LolA, the periplasmic lipoprotein carrier of Gammaproteobacteria, presented a site of mixed chemistry, with aliphatic and aromatic side chains lying among acidic and other polar groups. A binder to such a surface has to bury nonpolar area without leaving the polar groups stripped of water and short of partners. All structures and binding outcomes described here were computed, not measured.

Target sequence: MKLIYLSLILFAPFTFTNDLTNIFNKAIEKANLSFTQSSINPYTNSIDKSEGRIIRDQENLIFYIDTPFKEKYELSKKEIVITDLELDQISNIQLEEISNNTLIEIFLNGLSSNNANYDLDYNEDTILIKSSANEGYNQIEVKFKNSKIYYLKYRDNLEIENLIMFDKLAAN

Starting minibinder, 79 residues: MEKVEEFLKEHGSFELYFSQPGPLLRRPRVVDLFEDGDGKYKVGVLNLDGSNSNDSEHVFDSYEEAAEFLFRVLKRAPR

Co-folded model of the target and the binder:
């Protein structure tokens, strides 16, 4: 009798210690996400907002901005191809030219607890992603709700804080 | 609205900085209306971060046509 209970205890306890990381990585692997992004406009002090979608296309992750100004960002292993869909204009950015690109790495490759470039701190339904370069101001915060990504908060390359809310899924 | 038309008459260009939050990284951009050497008017994006742009598809015979196109695009932009 007592030995049976010990066996059950040994198999149960540790299956969910990395659940948040697995939730994030699964969402990115087969991404089909709708989002609203907001930030403070540094020239007007008003809140700028955009709405868009994140879609996995084979090995590439595609970000669409649908409103107010239509854009397409194709993230691959080596570059970001940016298409201005209102002006039919294409730009390229090589990933090797982007410093401090932890957010891009996370979207491209997912989260790992054994990455040399960042550390993960877990707090309830939140992952804090801290660059190994010890930059306390450049933390990425991922909040989860109901076993889904709820928001992502980060500072961009101009040190402007951004909030991405995942308030609905395209696939209902 | 009328403010953008007045700006274009006075300066001959219009800037679109930080007009919307972009995913991953922020790109400073200028949307410009300018006259080229052929007496044509162009609307294009100049990326201030040094990334390449290869759009040359928005060329107009008159300032008014170029300005109308620019205003259609800008009606969707943040203030």
């Amino acid at each position: 009798m007592k030995l049976i209970y010990l066996s059950l205890i040994l198999f149960a306890p540790f299956t969910f210690t990395n659940d948040l990381t697995n939730i994030f990585n699964k969402a990115i692997e087969k991404a089909n996400l709708s989002f609203t992004q907001s930030s403070i406009n540094p020239y007007t002090n008003s809140i700028d907002k955009s709405e868009g979608r994140i879609i996995r296309d084979q090995e590439n992750l595609i970000f669409y901005i649908d409103t107010p100004f239509k854009e397409k960002y194709e993230l691959s292993k080596k570059e970001i191809v940016i298409t201005d869909l209102e002006l039919d204009q294409i730009s390229n950015i090589q990933l090797e030219e982007i410093s401090n690109n932890t957010l891009i790495e996370i979207f491209l490759n997912g989260l790992s607890s054994n990455n040399a470039n960042y550390d993960l701190d877990y707090n309830e339904d939140t992952i804090l992603i801290k660059s190994s370069a010890n930059e306390g101001y450049n933390q990425i915060e991922v909040k989860f709700k109901n076993s889904k990504i709820y928001y992502l908060k980060y500072r961009d390359n101009l040190e402007i804080e951004n909030l991405i809310m995942f308030d609905k899924l395209a696939a209902n | 609205m009328e403010k953008v038309e007045e700006f274009l008459k006075e300066h001959g260009s219009f800037e679109l900085y930080f007009s919307q939050p972009g995913p991953l990284l922020r790109r400073p951009r200028v949307v410009d209306l300018f006259e080229d050497g052929d007496g044509k008017y162009k609307v294009g994006v100049l990326n201030l971060d040094g990334s390449n742009s290869n759009d040359s598809e928005h060329v107009f015979d008159s300032y008014e046509e170029a300005a109308e196109f620019l205003f259609r695009v800008l009606k969707r932009a943040p203030r």

Each variant was built on and compared with the best design so far, called the reference. All substitutions were in the binder.

## Variant 1

In the Q20M, R26L, V45Y mutant, predicted target binding was diminished. The substitutions removed an amide from strand 1 and a positive charge from a loop, and put an aromatic ring on strand 3. Neither design could be placed reliably on LolA, so contacts offered no explanation. The starting design remained the reference.

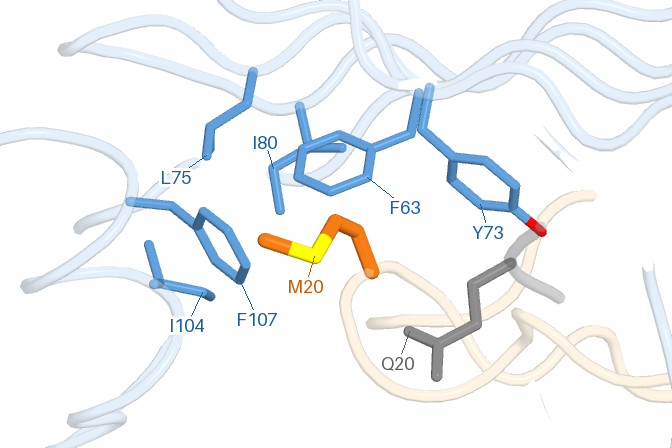
Q20M near target F63, Y73, L75 and F107, with the earlier binder overlaid on the new pose, the old side chain gray, the new one orange and target residues blue. The close-ups each come from a single predicted structure, whose polar contacts are dashed; the text goes by what most predictions agree on, which may be fewer bonds.

## Variant 2

Carrying H58R, R76E and P78N, the binder roughly matched the reference in predicted binding. Strand 4 gained an arginine, a charge on helix 2 was reversed, and the tail lost a proline. The binding mode stayed uncertain, and the substitutions were dropped.

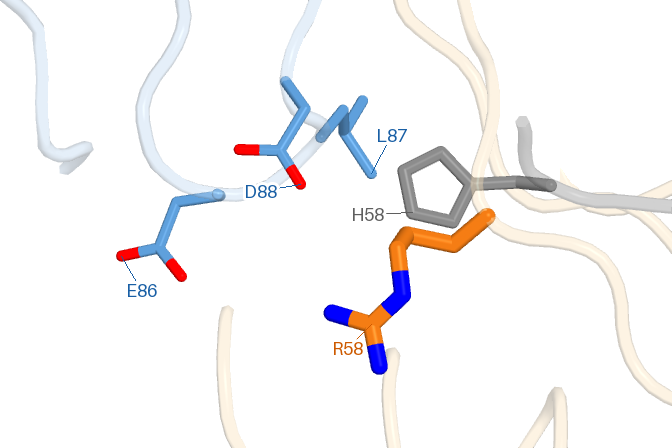
H58R beside target E86, L87 and D88.

## Variant 3

Computed binding after N47S and V73Q remained comparable. Shortening a polar side chain on strand 3 and placing an amide on helix 2 still gave no dependable model of the complex. Neither was kept.

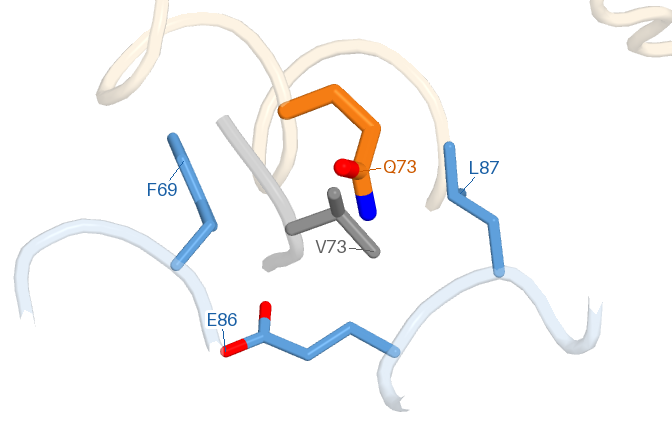
V73Q with target F69, E86 and L87.

## Variant 4

The L24Q, V43N, S53T mutant showed diminished predicted binding and was discarded. Hydrophobic residues in a loop and on strand 3 became amides, while a loop serine gained a methyl group. Losing nonpolar surface may have hurt docking or folding, but no trustworthy pose was available to check this.

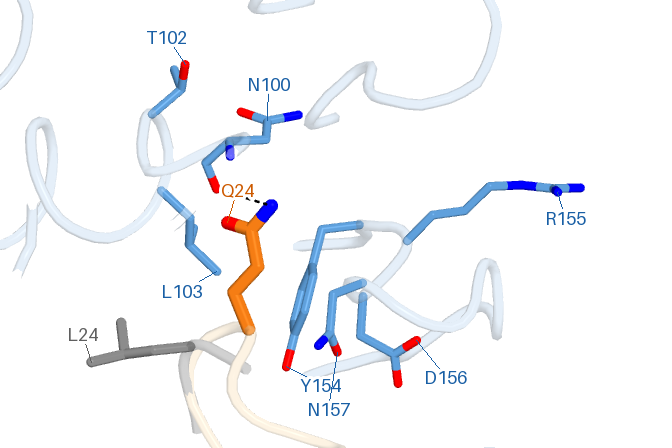
L24Q near target L103, Y154, D156 and N157.

## Variant 5

With P21N and G22I, the modelled interaction was about as strong as that of the reference. Replacing adjacent proline and glycine residues changes the conformations open to a loop, yet the binder's placement stayed unresolved. The reference was unchanged.

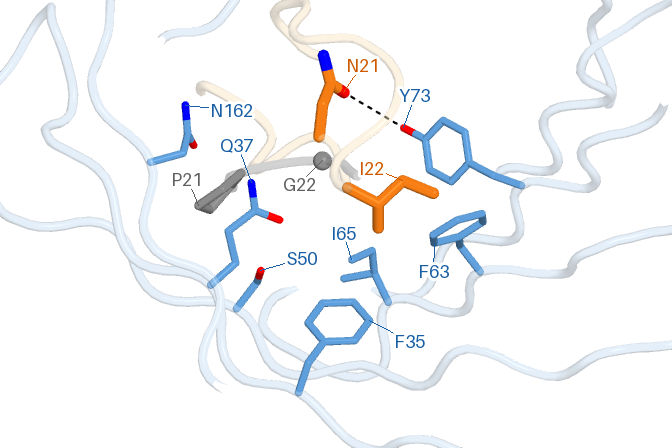
P21N and G22I among target F35, Q37, F63, I65 and Y73.

## Variant 6

Predicted binding after L24R, S53R and R76M deteriorated. The loops gained positive charge and helix 2 lost some, with no reliable contacts to show which mattered. The set was rejected.

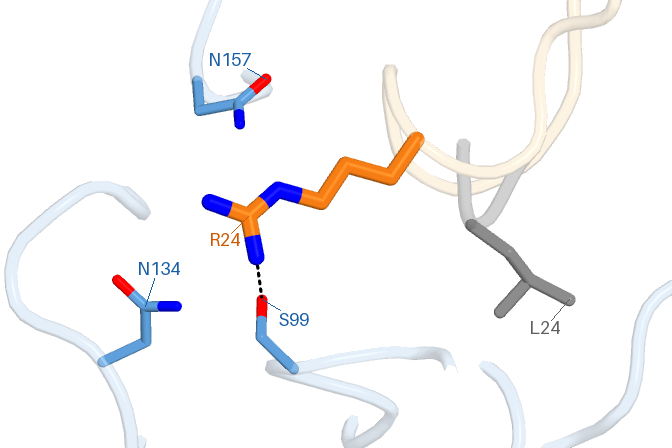
L24R near target S99, N134 and N157, with the earlier binder overlaid on the new pose.

## Variant 7

In the F18Y, K75E mutant, predicted binding was enhanced, and a credible pose emerged. Y18 on strand 1 rested against target F69, while E75 on helix 2 had no consistent partner. These contacts did not reveal whether the added hydroxyl or the charge reversal was responsible. Both entered the reference.

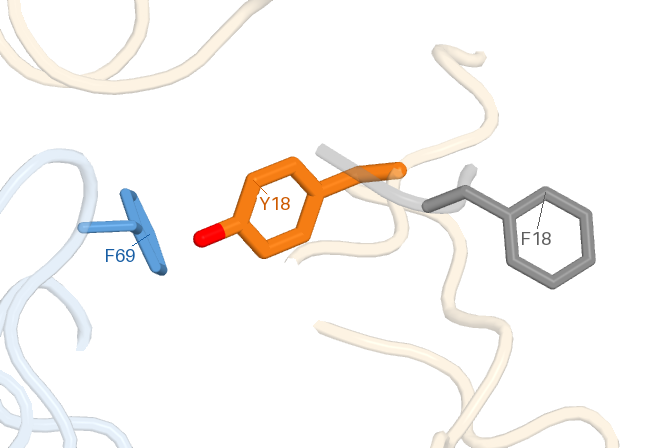
F18Y beside target F69, with the earlier binder overlaid on the new pose.

## Variant 8

Carrying S53H and H58E, the binder was predicted to interact far more weakly than the reference, and its pose became uncertain. Loop residue S53 had only grazed target Q89, I90 and S91. H58 on strand 4 had lain against target L87 and hydrogen-bonded to its backbone and to target D88. A glutamate there could plausibly repel D88, although the bulkier H53 may also have contributed. Neither was retained.

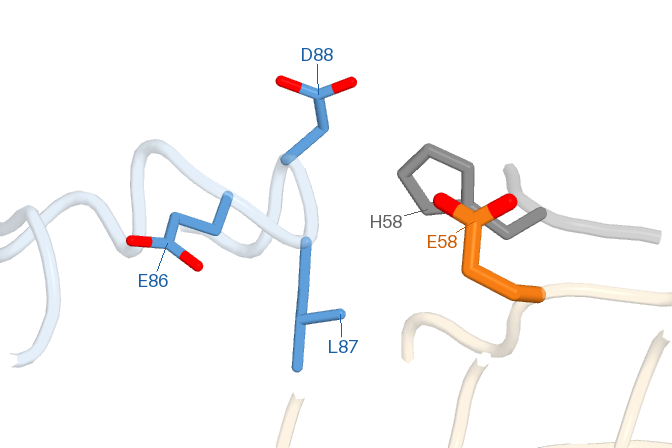
H58E beside target E86, L87 and D88.

## Variant 9

Modelled binding after Y18W and P21G deteriorated, leaving no well-defined complex. Y18 had contacted target F69, and loop residue P21 had sat against target Q37, D48 and K49, its backbone hydrogen-bonded to target S50. The larger indole may have fitted poorly, or glycine may have cost packing and loop rigidity. Both were dropped.

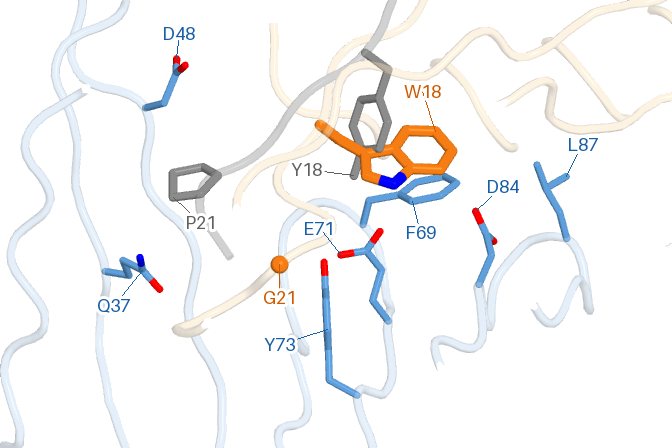
P21G and Y18W overlaid on the earlier pose, near target Q37, D48, F69 and L87.

## Variant 10

The S19T, S51P mutant had enhanced predicted binding and became the reference. On strand 1, S19 had brushed target D48, whereas T19 packed against target L158. Loop position 51 exchanged glancing contact with target S91, N92 and I93 for proline packing against target E97.

The binder also shifted. R26 formed a salt bridge with target D48, R27 met target I93, and R29 hydrogen-bonded to target Q89. Y18 lost its packing with target F69, and Q20 lost contact with target I65 and the F69 backbone. The gain may therefore have reflected the new placement as much as either side chain.

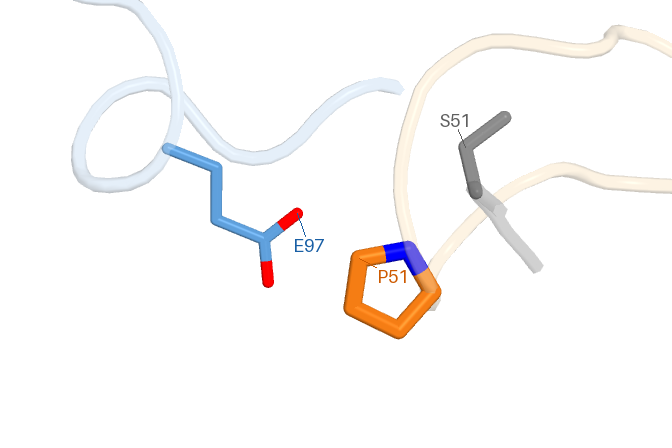
S51P beside target E97, with the earlier binder overlaid on the new pose.

## Variant 11

With G50S, F69Y and P78S, the computed interaction was far stronger than that of the reference, and all three were carried forward. Each added a hydroxyl. Loop position 50, previously unengaged, hydrogen-bonded to target E97. On helix 2, Y69 kept the ring contact with target L87 and added hydrogen bonds to that residue's backbone and to target Q89. In the tail, S78 turned a marginal contact with target D48 into a hydrogen bond.

Elsewhere, N54 gained a hydrogen bond to target N92, while R27 and V45 lost packing with target I93 and Q89, respectively. Supplying donors to the target's acceptors probably helped, though no single substitution could be credited.

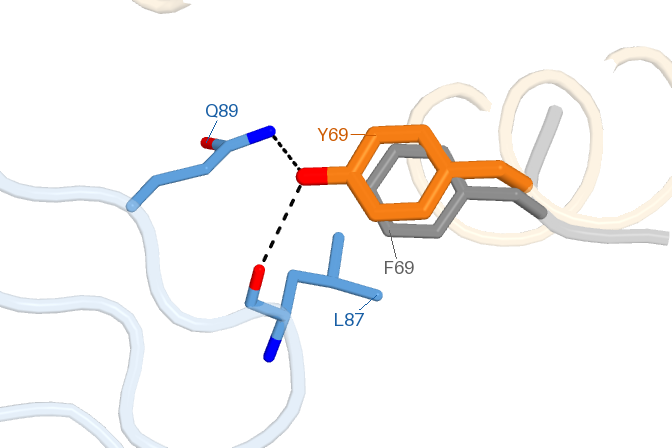
F69Y with target L87 and Q89.

## Variant 12

Predicted binding after L24A and R76K deteriorated sharply, and the pose was no longer reliable. L24 had reached from its loop into a pocket of target F63, L75, L103, I104 and F107, with a backbone hydrogen bond to target Y154. R76 on helix 2 had lain against target F69 and L87 and formed salt bridges with target D84 and E86. Alanine probably underfilled the pocket, and lysine, despite its charge, lacks arginine's broad hydrogen-bonding group. Either could explain the loss, and both were rejected.

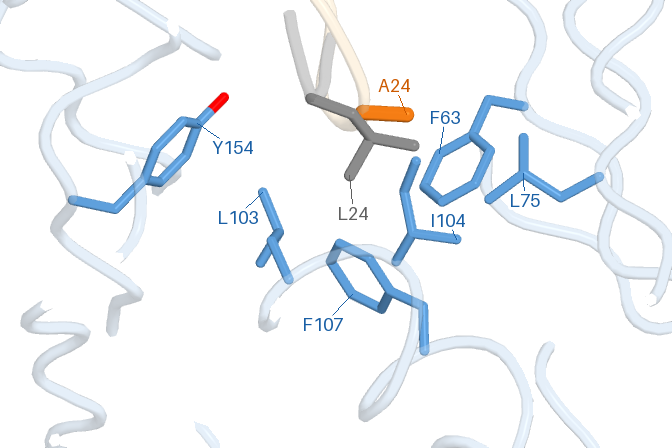
L24A among target F63, L75, L103, I104, F107 and Y154.

## Variant 13

In the P51D, N54Q mutant, predicted binding was essentially preserved. D51 only skimmed target E97, where proline had packed, and Q54 lost the hydrogen bond to target N92. These loop contacts thus appeared to contribute little. The reference stayed as it was.

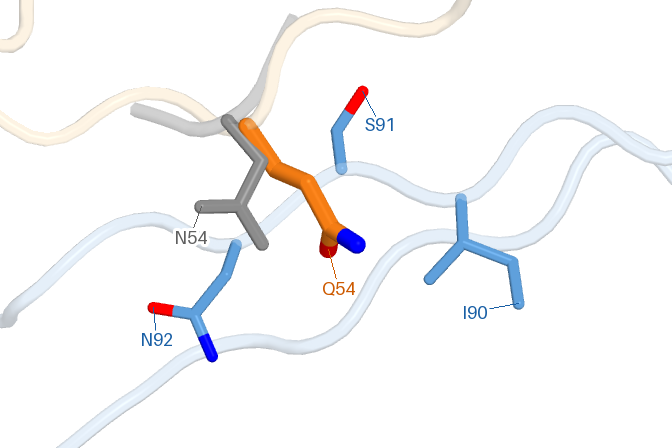
N54Q near target I90, S91 and N92.

## Variant 14

Carrying L25I, L46A and E64D, the binder formed a stronger predicted interaction and became the reference. Loop residue L25 had made only light contact with target I80, I93 and N157, whereas I25 settled against target I93 and I98. Positions 46 on strand 3 and 64 on helix 2 had no persistent target contact before or after.

R27 regained target I93, and the N52 backbone hydrogen-bonded to target E97. Lost were the R26 salt bridge to target D48, D49 packing with target I93, and the S50 hydrogen bond to target E97. A better fit of the β-branched isoleucine was a plausible cause, but indirect effects of the other substitutions could not be excluded.

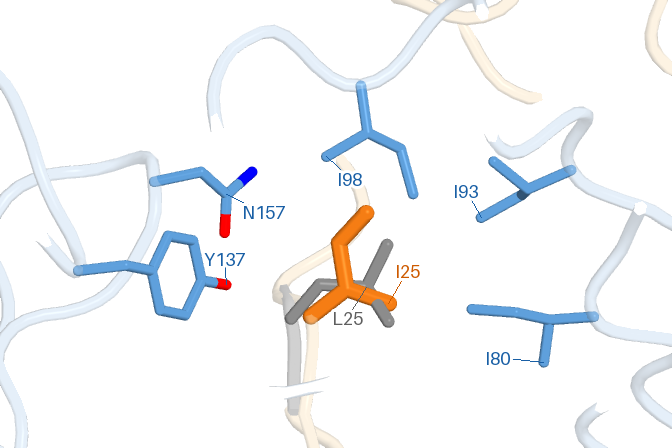
L25I among target I80, I93, I98 and N157.

## Variant 15

Computed binding after L24V, N47L and Y69Q deteriorated greatly, and the set was discarded. V24 still touched target F63, L75, L103 and F107 and made a backbone hydrogen bond to target Y154. On strand 3, L47 replaced a hydrogen bond to target S91 with packing against S91 and I93. Q69 scarcely reached target L87, losing the tyrosine's packing and its hydrogen bond to that backbone.

R27 also lost its salt bridge with target E71 and its contact with target I82, and N52 lost its backbone bond to target E97. New packing by T19 against target L158 and I25 against target I80 did not compensate. The missing ring, lost polar contacts and a smaller pocket residue could each have contributed.

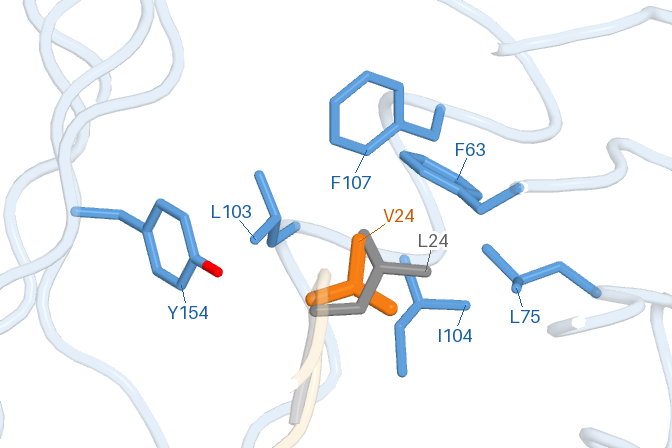
L24V among target F63, L75, L103, F107 and Y154.

## Variant 16

The R29K, N52R mutant showed diminished predicted binding and was not kept. R29 on strand 2 had lightly touched target Q89 and S91, while loop residue N52 had held target E97 through packing and both backbone and side-chain hydrogen bonds. Neither replacement engaged LolA steadily, and S53 lost its hydrogen bond to the target N92 backbone. These losses apparently outweighed new packing by T19 against target L158 and R27 against target Y73.

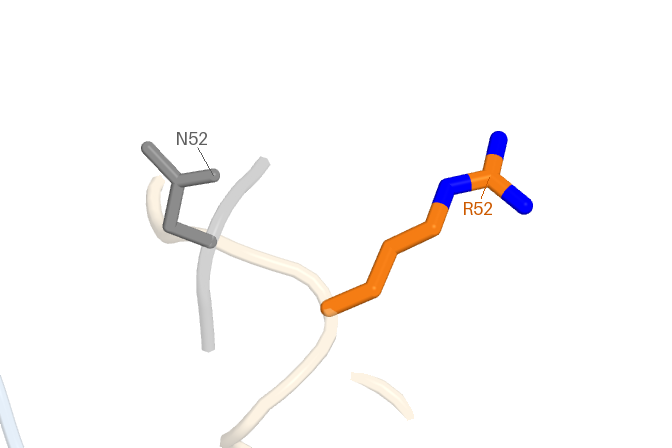
N52R, with the earlier binder overlaid on the new pose and no target residue near enough to draw.

## Variant 17

With Y17E, P28I and N52R, the predicted interaction roughly matched that of the reference, which was retained. Position 17 on strand 1 stayed unengaged, and I28 on strand 2 only grazed target L158, where proline had packed. This time R52 packed and formed salt bridges with target E96 and E97, keeping the backbone bond to E97. T19 gained contact with target L158, and P51 lost contact with target E97. Arginine at 52 could evidently be accommodated, so its behaviour seemed to depend on the accompanying substitutions.

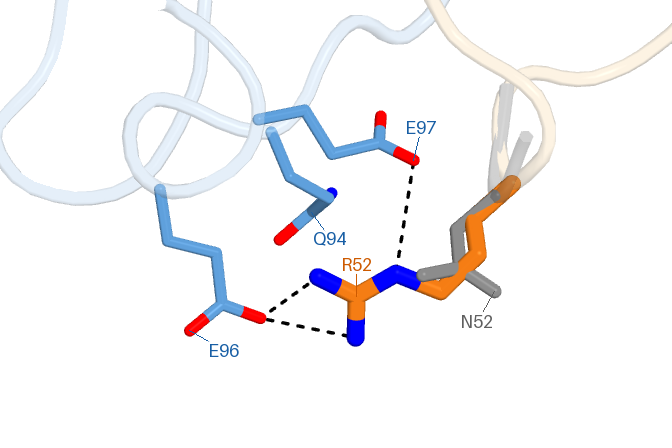
N52R with target Q94, E96 and E97.

## What the predictions favored

The best design was variant 14, predicted to bind far better than the start and with a confidently modelled interface. It carried F18Y, S19T, L25I, L46A, G50S, S51P, E64D, F69Y, K75E and P78S.

Final sequence: MEKVEEFLKEHGSFELYYTQPGPLIRRPRVVDLFEDGDGKYKVGVANLDSPNSNDSEHVFDSYDEAAEYLFRVLERASR

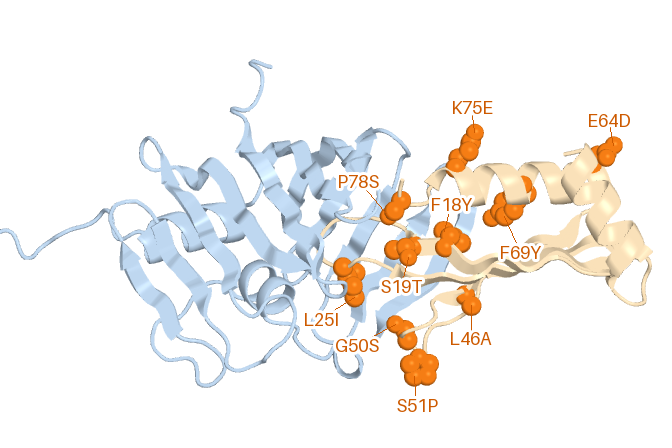
The final complex, with LolA pale blue, the binder pale orange and side chains that differ from the start as orange spheres.

The predictions favored a hydrophobic loop seated in LolA's pocket: P23 against target F63, I65 and Y73, L24 against target F63, L75, L103 and F107, and I25 against target I93 and I98. Around it, arginines combined packing with salt bridges, R26 to target D156, R27 to target E71, and R76 to target D84 and E86.

They also favored hydrogen-bonding side chains along the target's E86 to N92 stretch, notably Y69 at target L87, H58 at the target D88 backbone and N47 at target S91. Small polar residues suited nearby acids, with N52 at target E97 and S78 at target D48, while positions 51 and 54 tolerated change.

The models argued against a smaller or polar residue at 24, an acid at 58, lysine at 76 and loss of the ring at 69. Each of these cautions was an inference, since every substitution was tried alongside others.